Fitting an antibody to a Bacillales dUTPase

This largely helical site mixes exposed aromatic and aliphatic side chains with acids and bases. A binder must cover the greasy surfaces without burying charges that lack a partner.

Target dUTPase: MNLEKMLAAQAELDKYIVEKKGLQGVDLVPNTFLALQVELAEFANEGRWFKHWSDDQEPRTKVPVTAWGEPYKNPLLEEYVDCVHFFLSIANQKGWQDALYIYEEAVEDVRESGFDGGLTGIFLEMTYFINKSYFENPSEEKNEKWKEKFGFPQNQYWFRIAWILFLNIGINGFGFSLDRIEEAYWAKHKVNYQRQESGY

Starting antibody Fv: VH: EVQLLESGGGLVQPGGSLRLSCAVSGIPADLFSMNWVRQAPGKGLEWIGIIMLTRFKLYATWAKGRFTISRDNSKNTVYLQMNSLRAEDTAVYYCARDDPLSHPFGYFDLWGQGTLVTVSS VL: DIQMTQSPSSVSASVGDRVTITCQSSPSEGPYIVSWYQQKPGKAPKLLIYEIDTLDSGVPSRFSGSGSGTDFTLTISSLQPEDFATYYCGGADIFLLRATFGGGTKVEIK

A model of the two together, with the target as the first chain:
């Protein structure tokens, strides 16, 4: 997965939206965090695992577009990459791009960790760390000390934990590969650009 | 006061299995991460793995496939399941707290007393 | 996995001596956190220093930590009788969420 290209493409789309909507100088970080939370909920709705009251708890991964079946779409994967867009947007706005870096060893750890606590548990933990990265604002002095010793502010670390948990959900929970995630990202990115050009 | 107490050590034959317990007192065990660390007689410390707040788990490369960490919140206890045991697994096994809610992963501010596992014929 | 090379493996010293223990990490892609532990025979390790140079609560001020990059040091400015123990550095790659320990340094009375 080419995160460097994806981050650059996301920054261009975000800049285009800001210019088109006249939002220069507006702090969009709070709205972008809220948008991530909404998309995570929509992803969970397509995943359906938590709906203990329903007999239909299977993820929506193969939905026909036409009456005769083909082509098929994958709403679960589509909602998952909508979350990716907002992770990237937050990272660009906060300067936290290094939090999203994927080591080969980290990918192997994600594949091997498995789900011992279930999808509900890991999802709740992920959203806890997203909120912690937003709300926990250590003093400027503590952030500078952390940058000096470790190379990043503390709330960037919480954001990285959320990102690792998010990848674990996709890879181990639903069998997505990094290549499928990137491919779906580019497909959705093109649609988002077209919508902005048409006045969406 | 938070305290950690390991138990379940003992003598086991090669190829056998053993489950160690780390009983947590003073705080719910699901509010922090728990690590397992071992020390062979006369040797240094060796990190085994971690279980995080909601049971996300990571292991040292050498431990994968043979060792499993789990937690039972109703008993406030973290477990280390060890399978296919070998003589080189003979060690004192510690549980050690890491509080990732307060700081980056990487240091253990509270240790149990340890439990001895001996693997021999 | 990362590796921590700790030296010396042992030190023979007298009460009042200055003792310096070093730890060198293997190169790593991610940020690195170093901690120091004291272990007495038959006891569990005890955290002395975390986040490279921060003393844990109740640790005497004669202990200090320093370092950056891949090179880290524990210093005991004036050795006391209760300081005869084995000392370990602990290192963590916080991007991989993995930890390791140095080989240890036994500090013995001369």
């Amino acid at each position: 997965m080419n995160l460097e290209k994806m981050l650059a493409a996301q920054a261009e789309l975000d800049k285009y939206i800001v210019e088109k909507k006249g939002l220069q100088g507006v702090d969009l970080v709070p709205n972008t965090f809220l948008a991530l939370q909404v998309e995570l909920a929509e992803f969970a709705n397509e995943g359906r695992w938590f709906k203990h009251w329903s007999d239909d708890q299977e993820p929506r991964t193969k939905v026909p577009v036409t009456a005769w079946g083909e082509p098929y779409k994958n709403p679960l994967l589509e909602e998952y990459v909508d979350c990716v867009h907002f992770f990237l947007s937050i990272a660009n706005q906060k300067g936290w791009q290094d939090a999203l870096y994927i080591y080969e060893e980290a990918v192997e750890d994600v594949r091997e960790s498995g789900f011992d606590g279930g999808l509900t548990g890991i999802f709740l933990e992920m959203t806890y760390f997203i909120n912690k990265s937003y709300f926990e604002n250590p003093s400027e002095e503590k952030n500078e000390k952390w940058k000096e010793k470790f190379g990043f502010p503390q709330n960037q670390y919480w954001f990285r934990i959320a990102w690792i948990l998010f990848l674990n959900i996709g890879i181990n929970g639903f069998g997505f590969s990094l290549d499928r995630i990137e491919e779906a990202y580019w497909a959705k990115h093109k649609v988002n650009y077209q919508r902005q050009e048409s006045g969406y | 006061e938070v305290q950690l107490l390991e138990s379940g050590g003992g003598l086991v034959q090669p190829g056998g299995s053993l489950r160690l317990s780390c009983a947590v007192s003073g705080i719910p065990a699901d509010l922090f991460s728990m690590n397992w660390v071992r020390q062979a007689p006369g040797k240094g410390l060796e990190w085994i793995g971690i279980i995080m707040l909601t049971r996300f788990k990571l292991y040292a490369t050498w431990a994968k496939g043979r060792f499993t960490i789990s937690r039972d919140n109703s008993k406030n206890t973290v477990y280390l399941q060890m399978n296919s045991l070998r003589a080189e697994d003979t060690a004192v096994y510690y549980c050690a707290r890491d509080d990732p809610l307060s700081h980056p992963f990487g240091y253990f501010d509270l240790w149990g007393q340890g439990t001895l596992v001996t693997v021999s014929s | 996995d990362i590796q921590m090379t700790q030296s010396p493996s042992s030190v023979s010293a007298s009460v009042g001596d200055r003792v310096t223990i070093t730890c060198q990490s293997s190169p790593s892609e991610g940020p690195y956190i170093v901690s120091w532990y004291q272990q007495k025979p038959g006891k569990a390790p005890k955290l002395l220093i975390y986040e490279i140079d921060t003393l844990d609560s109740g640790v005497p001020s004669r202990f200090s930590g320093s370092g950056s990059g891949t090179d880290f040091t524990l210093t005991i400015s004036s050795l006391q009788p209760e300081d005869f123990a084995t000392y370990y550095c602990g290192g963590a790659d916080i991007f991989l969420l993995r930890a390791t320990f140095g080989g240890g340094t036994k500090v013995e009375i001369k």

All structures and effects on binding here are computer predictions, not laboratory measurements. Numbering runs sequentially along each chain. Binder residues carry VH or VL, and unprefixed residues are the target's. Each step is compared with the reference, the best design so far.

1. Problem: VH P100 grazes F129 and W158, while VL F95 lies against Y103, F152 and R160. What does VH P100->V + VL F95->Y do? Solution: Computed binding goes up, and this becomes the reference. Valine touches as lightly as proline. Tyrosine keeps the ring's contacts and adds a hydrogen bond to Q156, a plausible source of the gain.

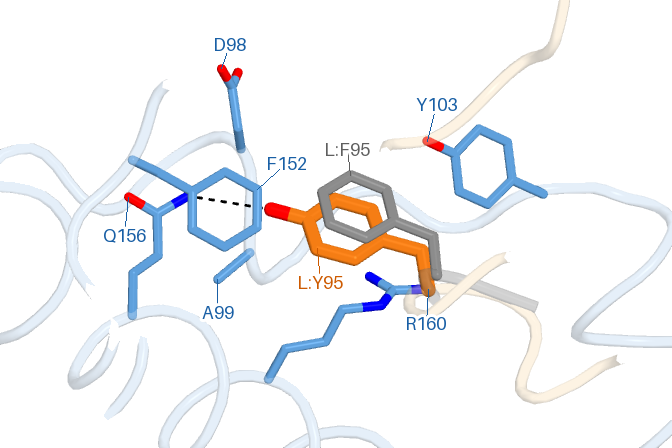
VL F95->Y near Y103, F152, Q156 and R160, with the old side chain gray, the new one orange and target residues blue. In every panel, a dashed line is a polar contact in that particular model; the description keeps to bonds found in a majority of the models.

2. Problem: VH L58 touches D109, VL R98 forms a salt bridge with it, and VL Y95 sits against Y103, F152 and R160. What follows from VH L58->F + VL Y95->P + VL R98->S? Solution: The modelled interaction gets far weaker, and the reference stays. No reliable binding arrangement emerges, perhaps because a ring and a charge pair disappear together.

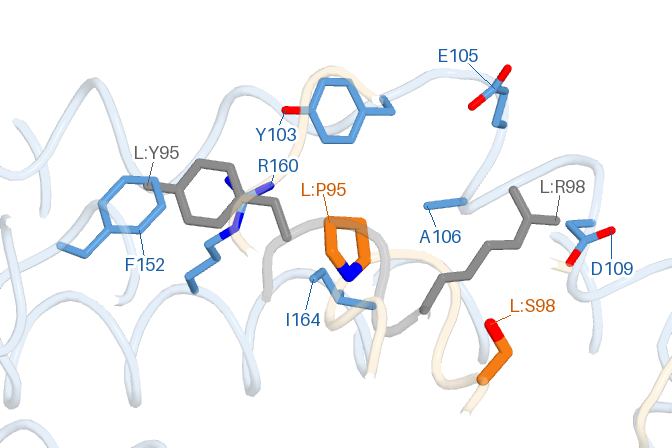
VL Y95->P + VL R98->S, with Y103, D109, F152 and R160.

3. Problem: VH S102 brushes W158, and VL L96 rests on Y103, E105 and A106. How does VH S102->E + VL L96->S fare? Solution: Computed binding holds about level, so the reference stands. Glutamate skims Y128, K132 and W158, and serine only brushes D109. The leucine's packing appears dispensable.

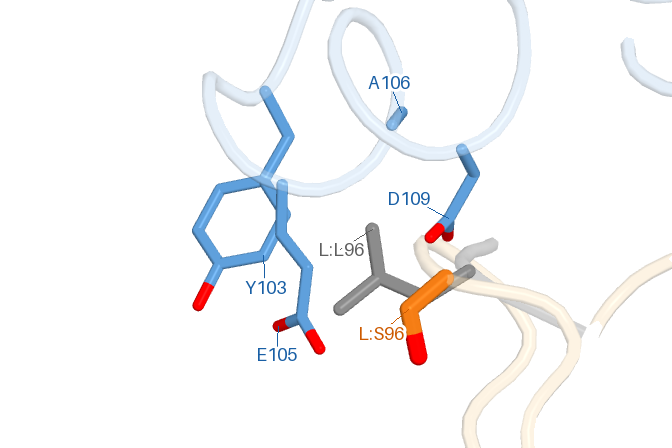
VL L96->S beside Y103, E105, A106 and D109.

4. Problem: VH R55 leans on D116, and VL P31 on F152. What comes of VH R55->L + VL P31->I? Solution: The modelled interaction hardly changes, and neither swap is kept. Leucine reaches D116 and G117, and isoleucine F150 and F152. VL Y95 loses F152, possibly offsetting the added packing.

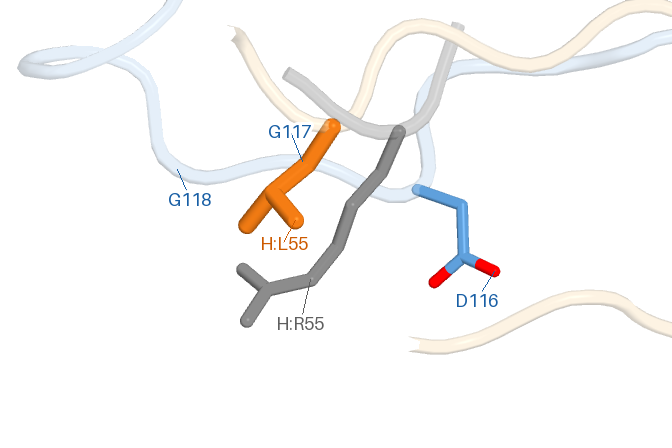
VH R55->L at D116, G117 and G118.

5. Problem: VH K57 forms a salt bridge with D116, and VH S102 lightly meets W158. What about VH K57->A + VH S102->G? Solution: Computed binding goes down, leaving the reference in place. Alanine merely grazes S113, while glycine stays near W158. The cost may be a salt bridge lost without replacement, or a floppier CDR-H3.

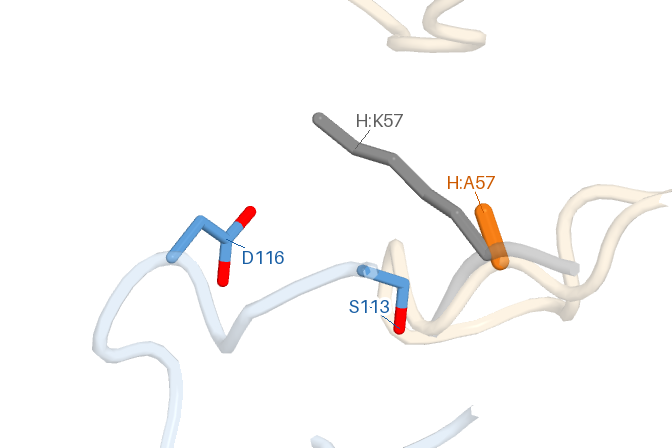
VH K57->A with S113 and D116.

6. Problem: VL E51 contacts W146 and K149, VL I94 lies against F152 and Y157, and VL R98 pairs with D109. What does VL E51->A + VL I94->S + VL R98->I do? Solution: The modelled interaction gets much weaker, and the swaps are dropped. The binder shifts position. Alanine keeps a backbone hydrogen bond to K149 and meets F150, but serine only skims the aromatics and isoleucine finds no lasting partner. Lost hydrophobic cover and charge pairing probably both matter.

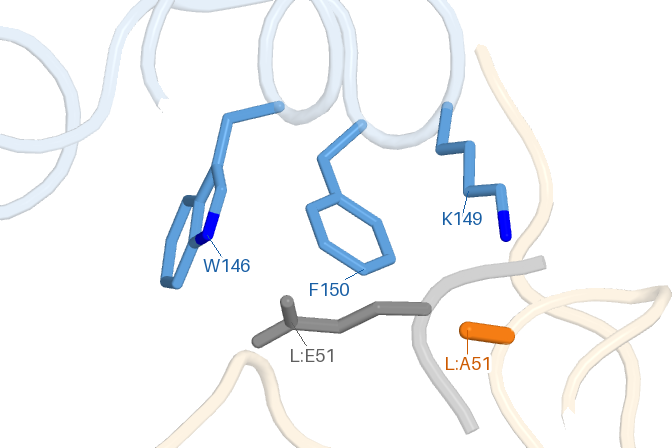
VL E51->A among W146, K149 and F150.

7. Problem: VH V100 grazes F129 and W158, VL D53 forms a salt bridge with K149, and VL T54 brushes that lysine. How does VH V100->L + VL D53->Q + VL T54->D fare? Solution: Up goes computed binding, and all three swaps enter the reference. Leucine settles against F129. Glutamine rests on K145, the new aspartate pairs with K145, and VL E51 gains a salt bridge to K142. The loop's acids may now be better placed for these lysines.

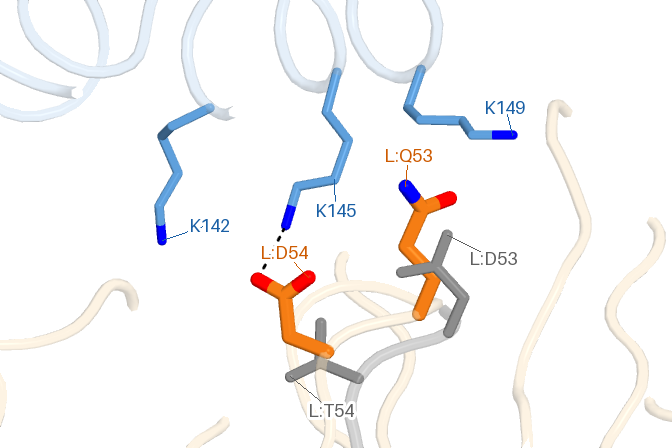
VL D53->Q + VL T54->D near K142, K145 and K149.

8. Problem: VL I33 covers F150 and Y157, and VL Y95 contacts Y103 and R160. What follows from VL I33->V + VL Y95->A? Solution: Computed binding goes down sharply, so the reference is retained. The complex has no dependable predicted arrangement. As in step 2, the tyrosine ring is gone, suggesting that it anchors the interface, though it never changes alone.

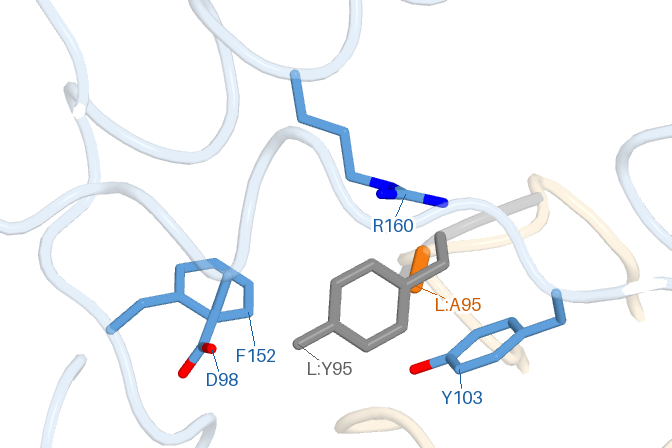
VL Y95->A with Y103, F152 and R160.

9. Problem: VH T54 touches G121 and I122 and hydrogen-bonds to E125, while VH F56 meets S113 and N168. What comes of VH T54->S + VH F56->Y? Solution: The modelled interaction gets stronger, making this the reference. Serine keeps a hydroxyl for E125, and the backbone bonds there too. Tyrosine also reaches I164 and L165. A closer fit of CDR-H2 is likely, but the credit cannot be divided.

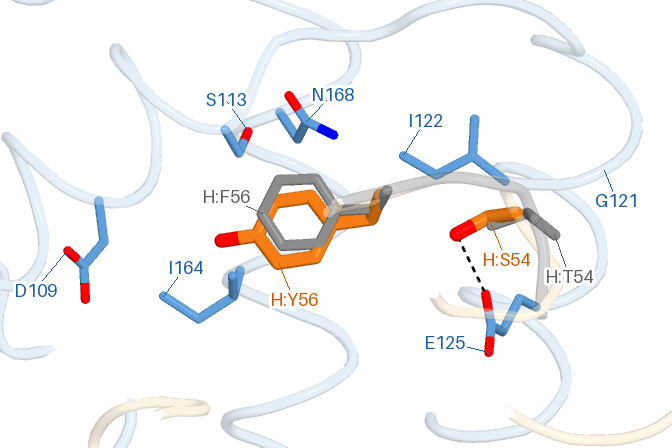
VH T54->S + VH F56->Y with S113, E125, I164 and N168.

10. Problem: VH K57 pairs with D116, VH L100 now only skims F129, Y157 and W158, and VL Q53 rests on K145. What does VH K57->T + VH L100->V + VL Q53->D do? Solution: Computed binding goes down, and the reference stays. Threonine trades the salt bridge for a backbone hydrogen bond with G114, and valine touches lightly. Aspartate pairs with K145 while VL E51 loses that pairing, so neighbouring acids may be competing.

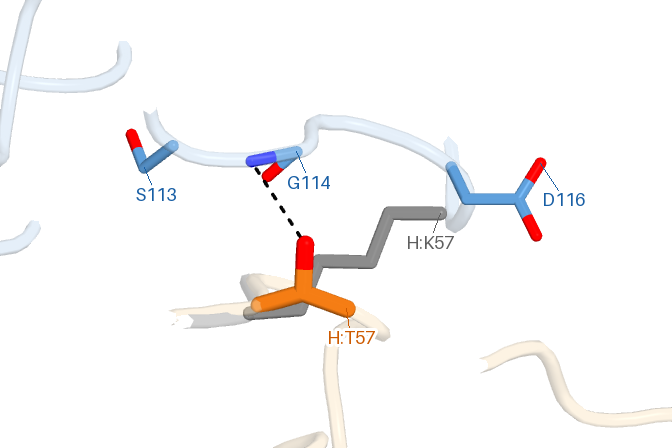
VH K57->T beside S113, G114 and D116.

11. Problem: VH S33 has no lasting contact, VH L100 skims F129, Y157 and W158, and VL P31 touches F150. What about VH S33->F + VH L100->V + VL P31->I? Solution: A weaker modelled interaction rules this set out. Phenylalanine and valine both meet F129, valine also presses on W158, and isoleucine keeps F150. However, VH L101 loses its F129 contact and its hydrogen bond to Y128, which suggests crowding by the new ring.

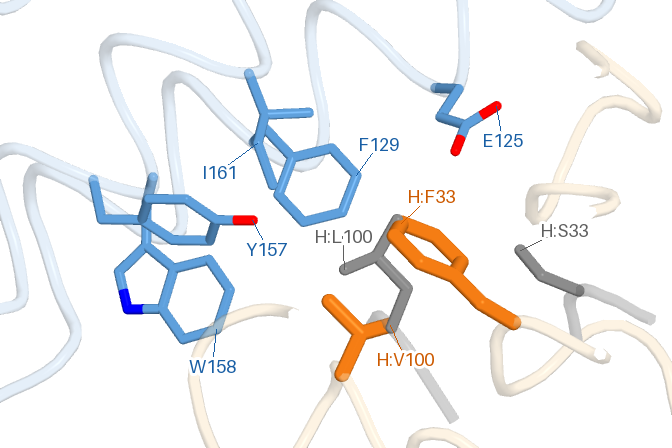
VH S33->F + VH L100->V near F129, Y157 and W158.

12. Problem: VH R55 leans on D116, and VH P104 nestles among W146, Q154, Y157 and W158. How does VH R55->G + VH P104->A fare? Solution: Computed binding is essentially unchanged, and so is the reference. Alanine retains W146 and Y157. Glycine and its neighbours make backbone hydrogen bonds with G114, D116 and G117, perhaps compensating for lost packing.

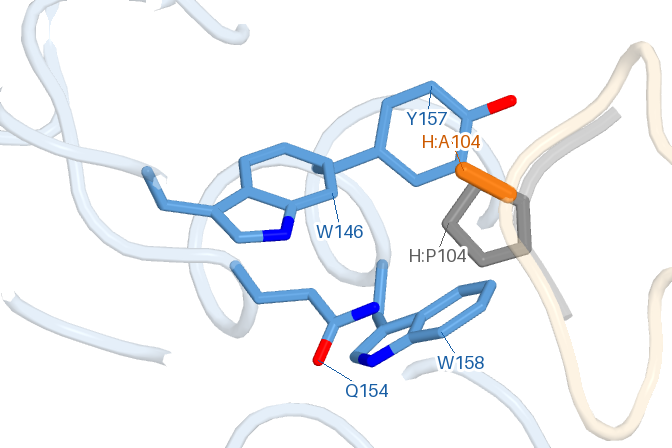
VH P104->A among W146, Q154, Y157 and W158.

13. Problem: VH Y107 has no persistent target contact, and VL L96 rests on Y103, E105 and A106. What follows from VH Y107->V + VL L96->F? Solution: The modelled interaction gets weaker, and both swaps are discarded. Valine also stays off the target, and phenylalanine keeps E105 and A106 but not Y103. Since step 3 tolerates serine there, excess bulk or lost internal support for CDR-H3 seems likelier than missing packing.

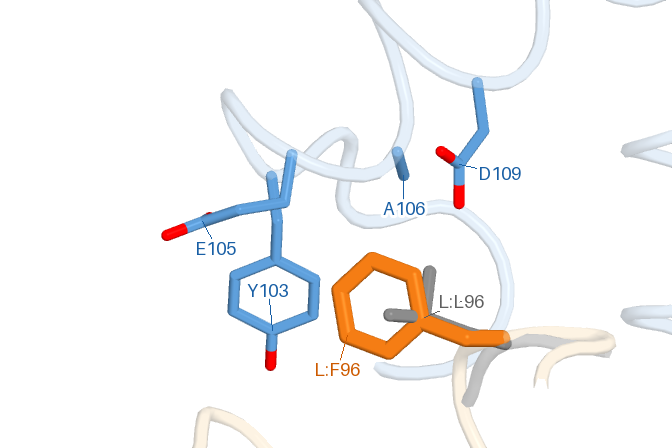
VL L96->F beside Y103, E105 and A106.

14. Problem: VH L100 lightly meets F129, Y157 and W158, and VL R98 pairs with D109. What comes of VH L100->N + VL R98->S? Solution: Computed binding goes down steeply, and the reference holds. Asparagine grazes F129 and W158, while serine has no stable contact. Every set removing this arginine fares far worse, implicating its salt bridge, although a polar amide among aromatics may also hurt.

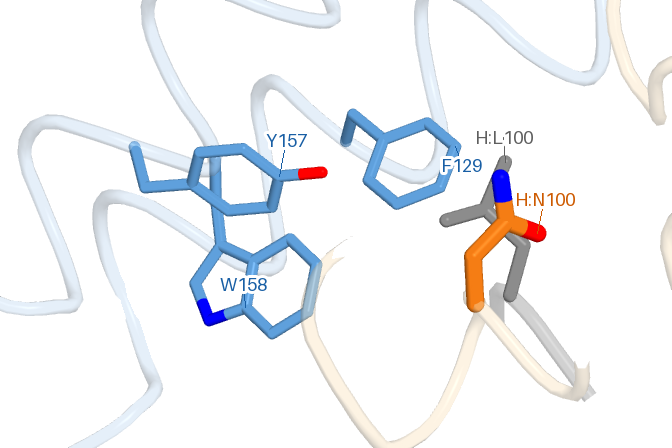
VH L100->N near F129, Y157 and W158.

15. Problem: VH L53 brushes E125, and VH K57 pairs with D116. What does VH L53->S + VH K57->T do? Solution: The modelled interaction stays much the same, and the reference is kept. Serine hydrogen-bonds to E125, and threonine to the G114 backbone. These bonds may make up for the salt bridge, so losing the lysine need not explain step 10.

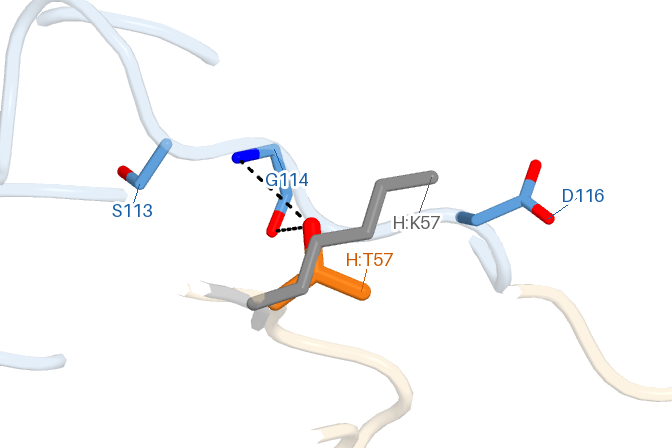
VH K57->T with S113, G114 and D116.

The best design is the one from step 9, with predicted binding far stronger than at the start. It carries VH T54->S + VH F56->Y + VH P100->L + VL D53->Q + VL T54->D + VL F95->Y.

Final design: VH: EVQLLESGGGLVQPGGSLRLSCAVSGIPADLFSMNWVRQAPGKGLEWIGIIMLSRYKLYATWAKGRFTISRDNSKNTVYLQMNSLRAEDTAVYYCARDDLLSHPFGYFDLWGQGTLVTVSS VL: DIQMTQSPSSVSASVGDRVTITCQSSPSEGPYIVSWYQQKPGKAPKLLIYEIQDLDSGVPSRFSGSGSGTDFTLTISSLQPEDFATYYCGGADIYLLRATFGGGTKVEIK

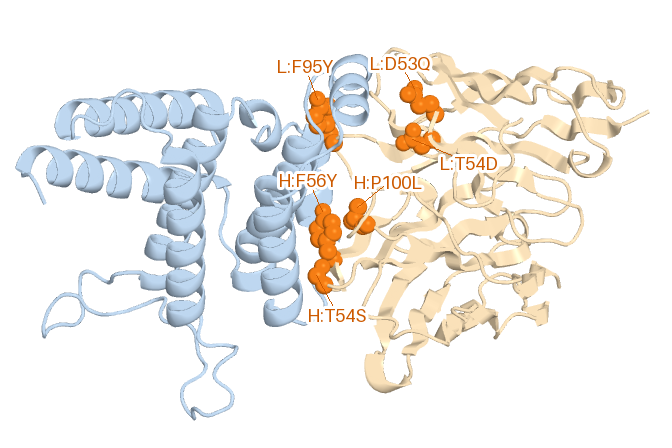
The final complex, target pale blue and binder pale orange, with side chains that differ from the start as orange spheres.

What does this target want? Allowing that the swaps come in groups, the predictions favor an aromatic ring at VL 95 against Y103, F152 and R160, and arginine at VL 98 for D109. They favor aliphatic side chains at VL 33 and VL 94 over the F150 and Y157 patch, and leucine at VH 100 and VH 101 near F129. Acids at VL 51 and VL 54, with neutral glutamine at VL 53, suit K142 and K145. In CDR-H2, they favor serine at VH 54 for E125, tyrosine at VH 56 by I164 and L165, and a side chain at VH 57 that can bond to the G114 to D116 loop.

VH 55 appears tolerant. The predictions argue against stripping the VL 95 ring or the VL 98 charge, crowding acids around K145, and adding large rings at VH 33 or VL 96.